The target is a site-specific integrase from Halobacteria.

Target sequence: MSLEPIDAESALELYLADKENELSEASLKGHKYRLGHFVRWCDEQEIENLNTLTGRQLHRYRLWRREDGDLNKVSEKTQMDTLRVFIRWLESIDGVEQDLSQKVLSPSITPDETSET

Starting binder sequence: SKEEFEAFQAELLRALNAPIDKAEFESILARAERFLSISKEELLAEGVSSDDYDEFKLFYDMFVEKYQ

Structure prediction before any mutation:
């Protein structure tokens, strides 16, 4: 019950403002680029309030984005890792359900590699 | 080639996520500069998507910034 309504565009603006002092300029540029695709997808899906976002929808986004950009595995991994960070931040401001970020899955580049970005 | 580009993109991502010494930094930087000397149009002709190219440029920017 404690979720706060917020749309994707507004959430991204707040996220970038919040991360300005934590991330380098190059990292912010990358996050803005990658998360901009998610904002565009939300608009296309008519997702106006992120409170209703589900793990199934995030899986659909992963497949959609891969096809939309003709992404290789490295690009897909990077964009999904960035999305996971954004979703985790949304949890911290009650914009989405807790633990939703754990449902953001990324392709593996190698069997033993773990993502840090 | 597309395969070479993807392999290097993966290597660059790994380097961003791990500490590397000066010799490794300079080796990776030289290889990145070689890809940058290839025009976007030529890489697209090899099968690299526009979005994959954009991600490479973003990785490069982060790499240079990290080791300045």
């Amino acid at each position: 019950m404690s979720l706060e309504p917020i749309d994707a565009e507004s959430a991204l603006e707040l996220y970038l403002a919040d991360k300005e002092n934590e991330l380098s300029e190059a990292s912010l540029k990358g996050h803005k680029y990658r998360l901009g695709h998610f904002v565009r997808w939300c608009d296309e899906q008519e997702i106006e309030n992120l409170n209703t976002l589900t793990g199934r929808q995030l899986h659909r986004y992963r497949l959609w984005r891969r096809e939309d950009g003709d992404l290789n595995k490295v690009s897909e991994k990077t964009q999904m890792d960035t999305l996971r960070v954004f979703i985790r931040w949304l949890e911290s401001i009650d914009g989405v359900e807790q633990d939703l970020s754990q449902k953001v899955l990324s392709p593996s580049i190698t069997p033993d590699e773990t993502s840090e970005t | 080639s597309k395969e070479e580009f993807e392999a290097f993109q993966a290597e660059l991502l790994r380097a961003l996520n791990a500490p590397i010494d000066k010799a490794e930094f300079e080796s990776i930087l030289a290889r990145a500069e070689r890809f940058l000397s290839i025009s976007k149009e030529e890489l697209l002709a090899e099968g690299v998507s526009s979005d994959d190219y954009d991600e490479f440029k973003l990785f490069y920017d982060m790499f240079v910034e990290k080791y300045q």

All structures and outcomes described here are computed predictions, and none has been checked by experiment.

## Step 1: E6A

The starting binder serves as the reference until a variant outperforms it. Its E6, in helix 1, rests against target N72 and hydrogen bonds to the backbone of K73. With E6A, predicted affinity is essentially unchanged. Alanine only grazes N72 and V74, suggesting that the glutamate's contacts add little overall.

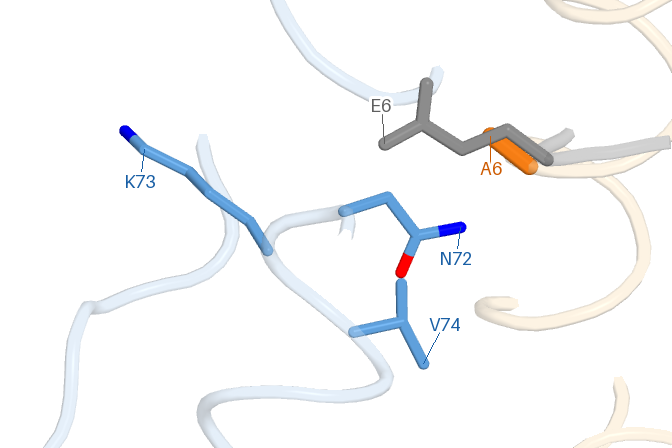
E6A beside target N72, K73 and V74, with the old side chain gray, the new one orange and target residues blue. Each close-up shows one of several predicted models, with close polar atoms joined by dashes; the text counts only contacts that most of the models share.

## Step 2: E55L

Binder E55, in helix 4, forms a salt bridge with target R34, hydrogen bonds to Q79 and lies against Y33 and S75. E55L is predicted to weaken binding greatly. Leucine keeps the packing but loses the polar bonds, and binder F59 loses contact with target V74. Hydrophobic bulk apparently cannot replace the carboxylate.

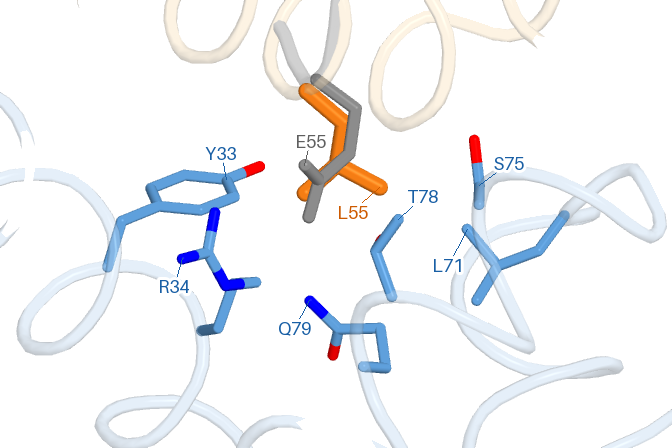
E55L among target Y33, R34, S75 and Q79.

## Step 3: L13A

L13A shortens a helix 1 side chain that leans on target K77. The variant ranks worse. Alanine merely brushes V74, and although binder D54 gains a hydrogen bond to target Y33, this probably does not repay the lost nonpolar contact.

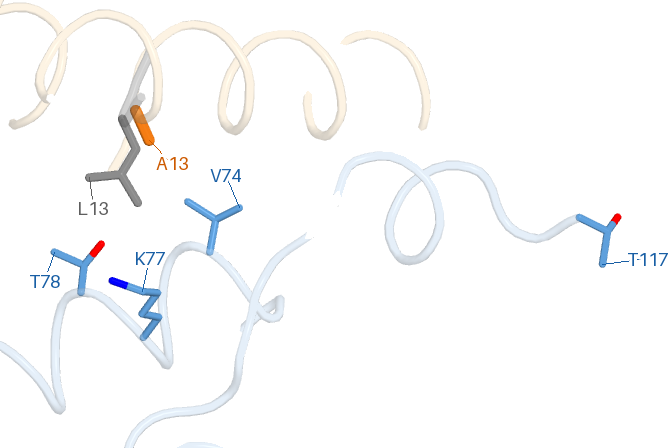
L13A near target V74, K77 and T78.

## Step 4: D52Y

Binder D52, in helix 4, sits against target L71 and hydrogen bonds to S75 and to N72, including its backbone. With D52Y, predicted affinity falls sharply. No reliable binding arrangement emerges, plausibly because a large ring cannot reproduce aspartate's compact hydrogen bonding.

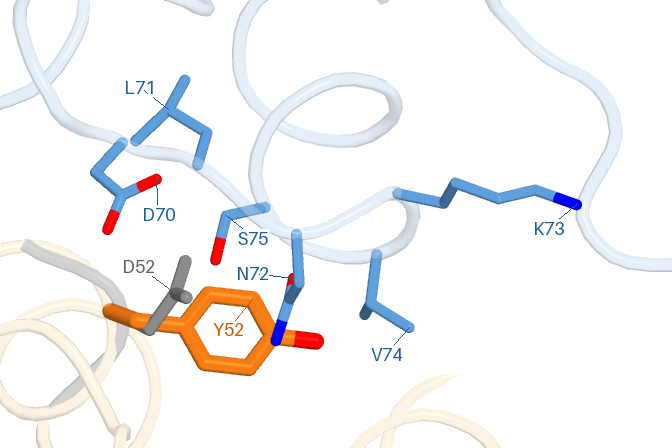
D52Y overlaid on the reference pose, near target L71, N72 and S75.

## Step 5: N17E

N17E adds a negative charge at a helix 1 position with no lasting target contact. The design ranks about the same. Glutamate only skims target K77, probably too loosely for the opposite charges to help.

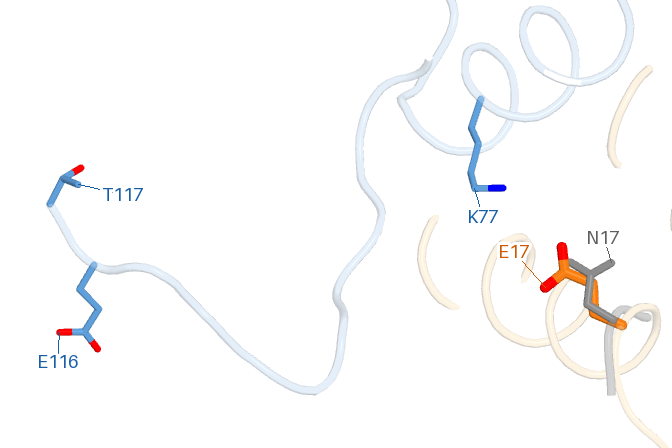
N17E with target K77, E116 and T117.

## Step 6: E55S

E55S puts a small polar residue in place of the binder glutamate that bonds to target R34 and Q79. The result is a large predicted loss, and the binder's placement becomes uncertain. Since neither serine nor leucine serves, the position seems to need glutamate's charge and reach.

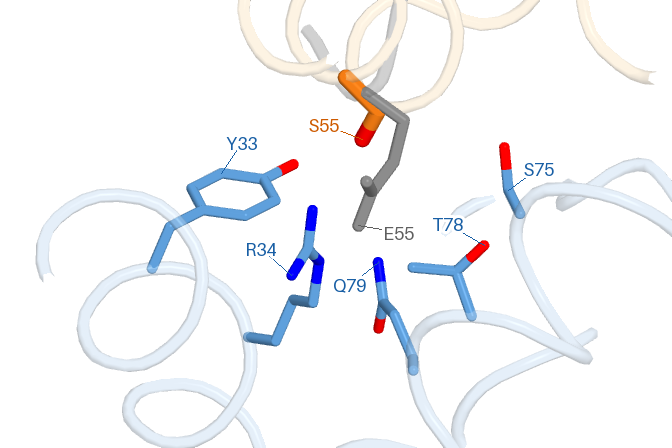
E55S overlaid on the reference pose, near target Y33, R34 and Q79.

## Step 7: Q9N/D51T/E55W

Binder Q9 hydrogen bonds to target N72 and S75 and touches V74, while binder D51 and E55 form salt bridges with target R65 and R34, respectively. Q9N/D51T/E55W underperforms badly in silico. The complex cannot be modelled reliably. Losing E55 could be explanation enough, but the effects of the changes cannot be separated.

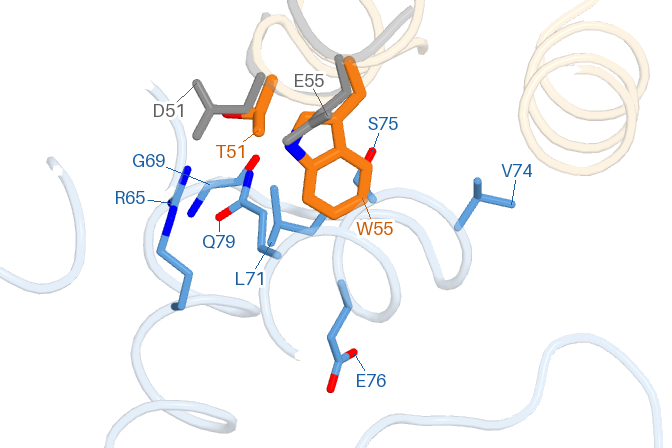
E55W and D51T overlaid on the reference pose, near target R65, L71, S75 and Q79.

## Step 8: Q9M/N17Q/D54E

These changes affect binder Q9, which meets target N72, V74 and S75; N17, which has no steady partner; and D54, which rests on target Y33. The variant ranks far worse. With no dependable pose, the contacts cannot show which change, or which combination, is responsible.

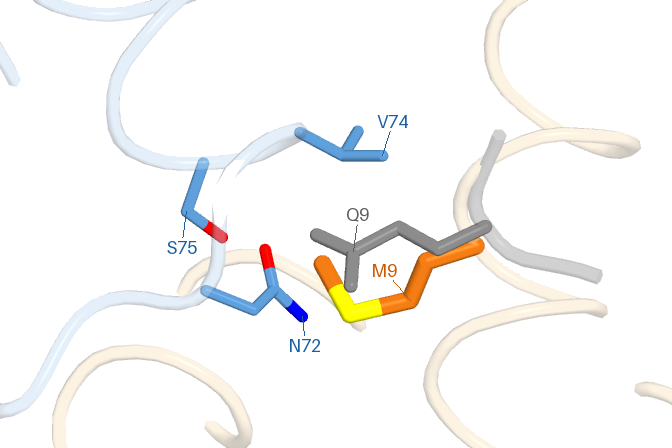
Q9M beside target N72, V74 and S75.

## Step 9: E6D

E6D keeps the charge but shortens the binder side chain that touches target N72 and the backbone of K73. Predicted affinity rises, and this variant becomes the reference. Aspartate stays against N72 and hydrogen bonds to it instead of K73. A shorter, less flexible side chain may form its bond at a lower cost in freedom of motion.

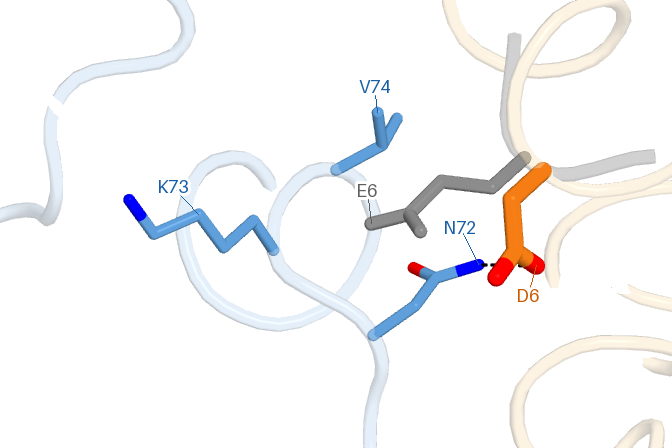
E6D beside target N72, K73 and V74.

## Step 10: Q9I/L58E/D61E

Binder Q9 bonds to target N72 and S75. In helix 4, L58 lies across target K29, G30 and Y33, and binder D61 pairs with K29. Q9I/L58E/D61E brings a large predicted loss and leaves the binding geometry unresolved. Placing a charge against G30 and the ring of Y33 is a plausible cause, though it is not tested alone.

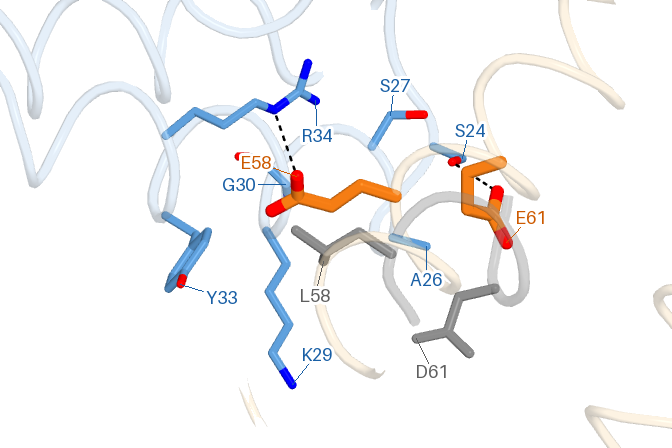
L58E and D61E facing target K29, G30, Y33 and R34.

## Step 11: L44I

L44I alters a helix 3 residue that makes no consistent contact with the target. Predicted affinity holds level. Isoleucine also stays clear of the interface, which probably explains why this conservative change matters little.

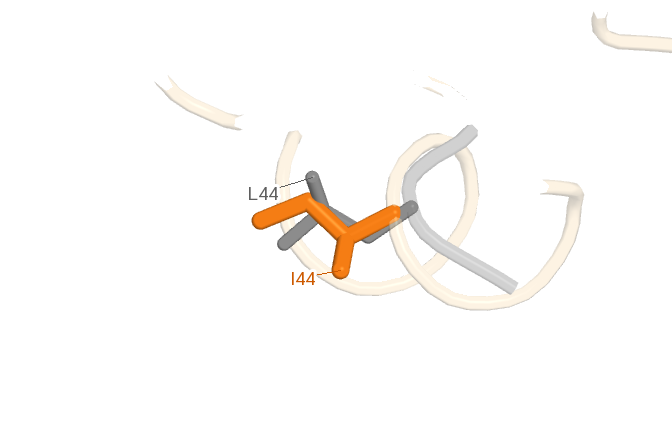
L44I, with no target residue near enough to draw.

## Step 12: D6E/Q9M/F59L

Binder D6 bonds to target N72, binder Q9 bonds to N72 and S75, and binder F59 rests on target V74 and T78. D6E/Q9M/F59L outperforms the reference in silico and replaces it.

The restored E6 again bonds to the backbone of target K73. M9 gives up glutamine's hydrogen bonds but stays against V74, while L59 only brushes R34, V74 and T78. Nearby, binder L13 gains contact with target K77 and T78. Binder E55 gains a hydrogen bond to T78 and keeps its R34 salt bridge, though it loses its packing against Y33 and R34. The smaller L59 may let its neighbours settle around T78, and methionine may suit the nonpolar V74, but neither change can take the credit alone.

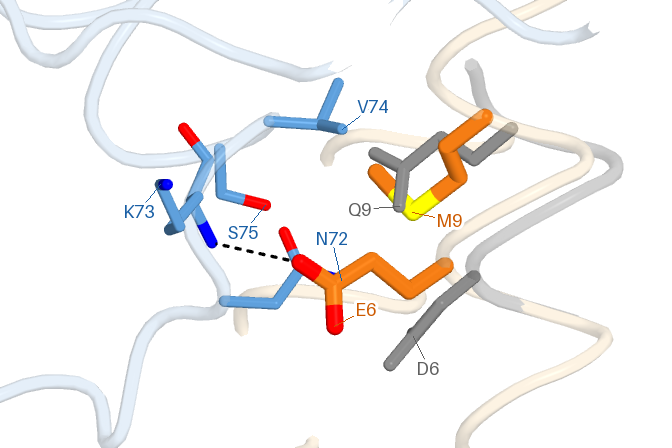
Q9M and D6E beside target N72, K73, V74 and S75.

## Step 13: E3K

E3K reverses the charge of a helix 1 residue with no regular target partner. There is no appreciable predicted gain or loss. Lysine finds no partner either, so charge here appears unimportant.

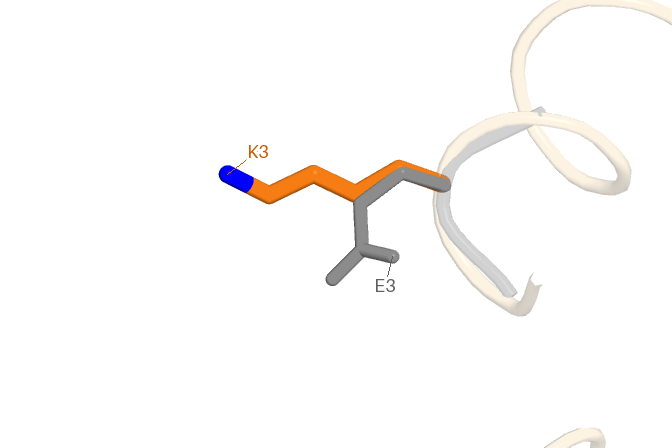
E3K, with no target residue close enough to show.

## Step 14: E3K/S37A/M62E

Binder E3 and S37, the latter in helix 2, lie outside the interface, while M62 in helix 4 touches target A26. E3K/S37A/M62E ranks level with the reference and is not kept. E62 retains the A26 contact and adds a hydrogen bond to target S27 and a salt bridge with R34. However, binder L13 loses its contact with target T78, and binder E55 its hydrogen bond there, so gains and losses may cancel.

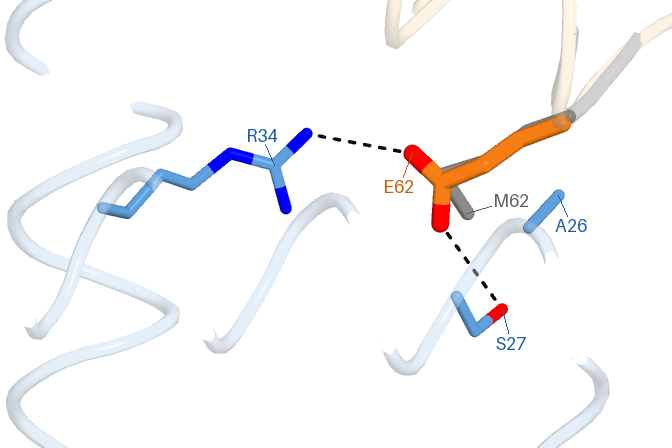
M62E with target A26, S27 and R34.

## Step 15: E6H/E11Y/S49N

Binder E6 meets target N72 and K73, binder E11 has no stable contact, and binder S49, in a loop, hydrogen bonds to the backbone of target G69 and D70. With E6H/E11Y/S49N, predicted affinity falls steeply.

H6 bonds to N72, but binder D52 loses a hydrogen bond to that residue. N49 bonds to D70 but no longer to G69. Y11 grazes the target's C-terminal tail, where binder A10 now meets T114. Disturbed bonding along the target's G69 to N72 stretch is a possible cause, with no single change isolated.

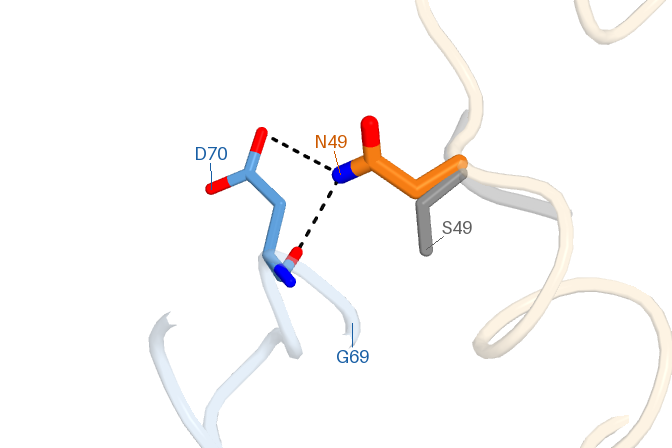
S49N beside target G69 and D70.

## Step 16: D52H

D52H replaces the binder aspartate that touches target L71 and bonds to N72 and S75. It is predicted to weaken binding severely, and no trustworthy pose is found. Like tyrosine, histidine is bulkier and lacks the negative charge, so the site probably favors a small carboxylate.

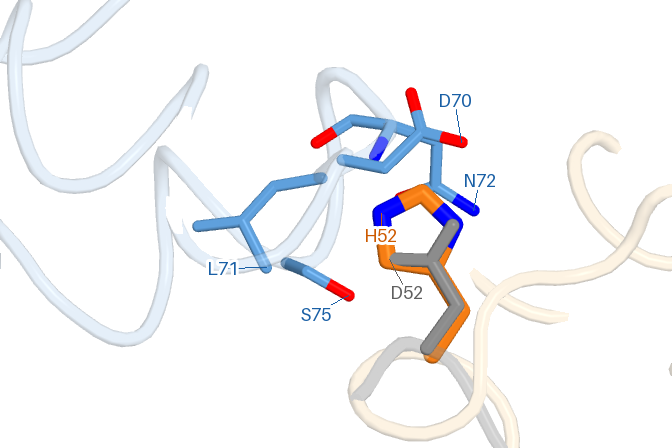
D52H overlaid on the reference pose, near target D70, L71, N72 and S75.

## Step 17: E11Q/E55A/L58Y

Binder E11 has no fixed partner, E55 engages target R34, S75 and T78, and binder L58 covers target K29, G30 and Y33. E11Q/E55A/L58Y ranks far worse, without a well-defined complex. This fits the earlier results of replacing E55 and says little about tyrosine at position 58.

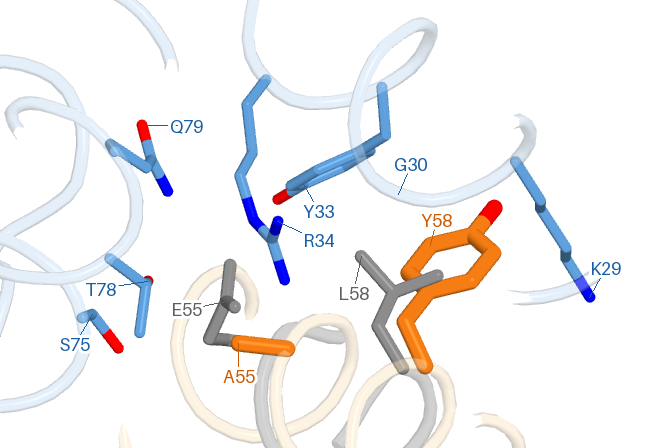
L58Y and E55A overlaid on the reference pose, near target K29, Y33, R34 and T78.

## Step 18: E11Y/D51E/E55L

Alongside the unengaged E11, this step changes binder D51, which pairs with target R65 close to the like-charged D68, and binder E55, which pairs with target R34. E11Y/D51E/E55L underperforms by a wide margin in silico. Its position on the target is uncertain. E55L was already damaging alone, so the effect of lengthening D51 remains unknown.

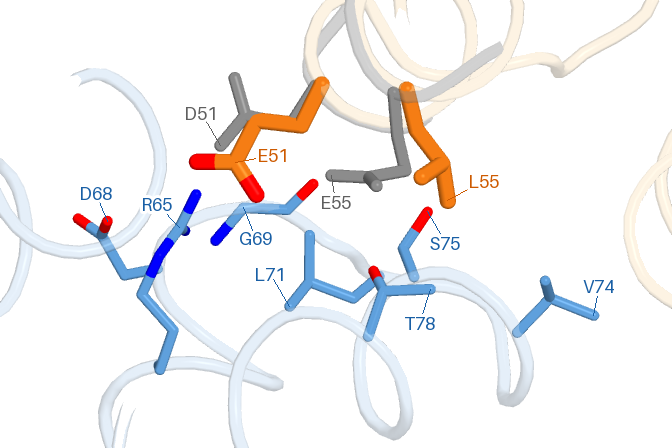
D51E and E55L overlaid on the reference pose, near target R65, D68, L71 and S75.

## The resulting design

The best design is the one from step 12, which ranks far better than the start. Because position 6 returns to glutamate, its net changes are Q9M/F59L.

Final binder sequence: SKEEFEAFMAELLRALNAPIDKAEFESILARAERFLSISKEELLAEGVSSDDYDEFKLLYDMFVEKYQ

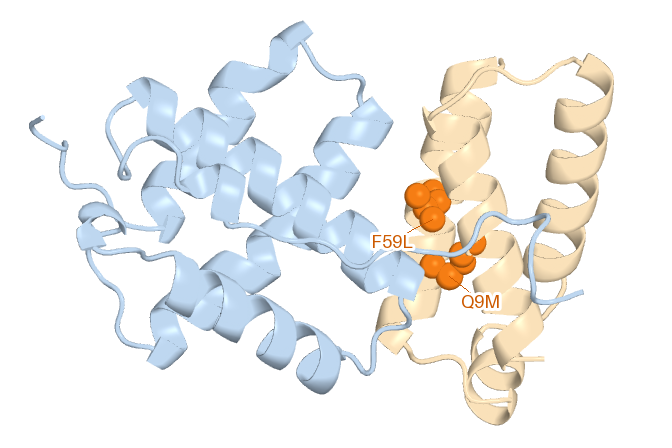
The final complex, with the target pale blue, the binder pale orange and the Q9M/F59L side chains as orange spheres.

The predictions favor a binder with precisely placed acidic residues on helix 4. The clearest needs are aspartate at position 52, bonding to target N72 and S75, and glutamate at 55, reaching target R34 and T78. Binder D51 and D61 add salt bridges with target R65 and K29, and binder S49 holds the backbone of G69 and D70, although none of these is changed alone.

Around these polar contacts, the predictions favor nonpolar side chains. Leucine at 13, against target K77 and T78, is preferred to alanine. Methionine at 9, against target V74, is favored in combination with leucine at 59. Leucine at 58 covers target G30 and Y33, though its own contribution is not isolated.

The changes to avoid are rings at position 52, loss of the carboxylate at 55 and truncation at 13. Single changes outside the interface, as at 3 and 44, offer little, and a new bond may bring no predicted gain when existing contacts are lost with it.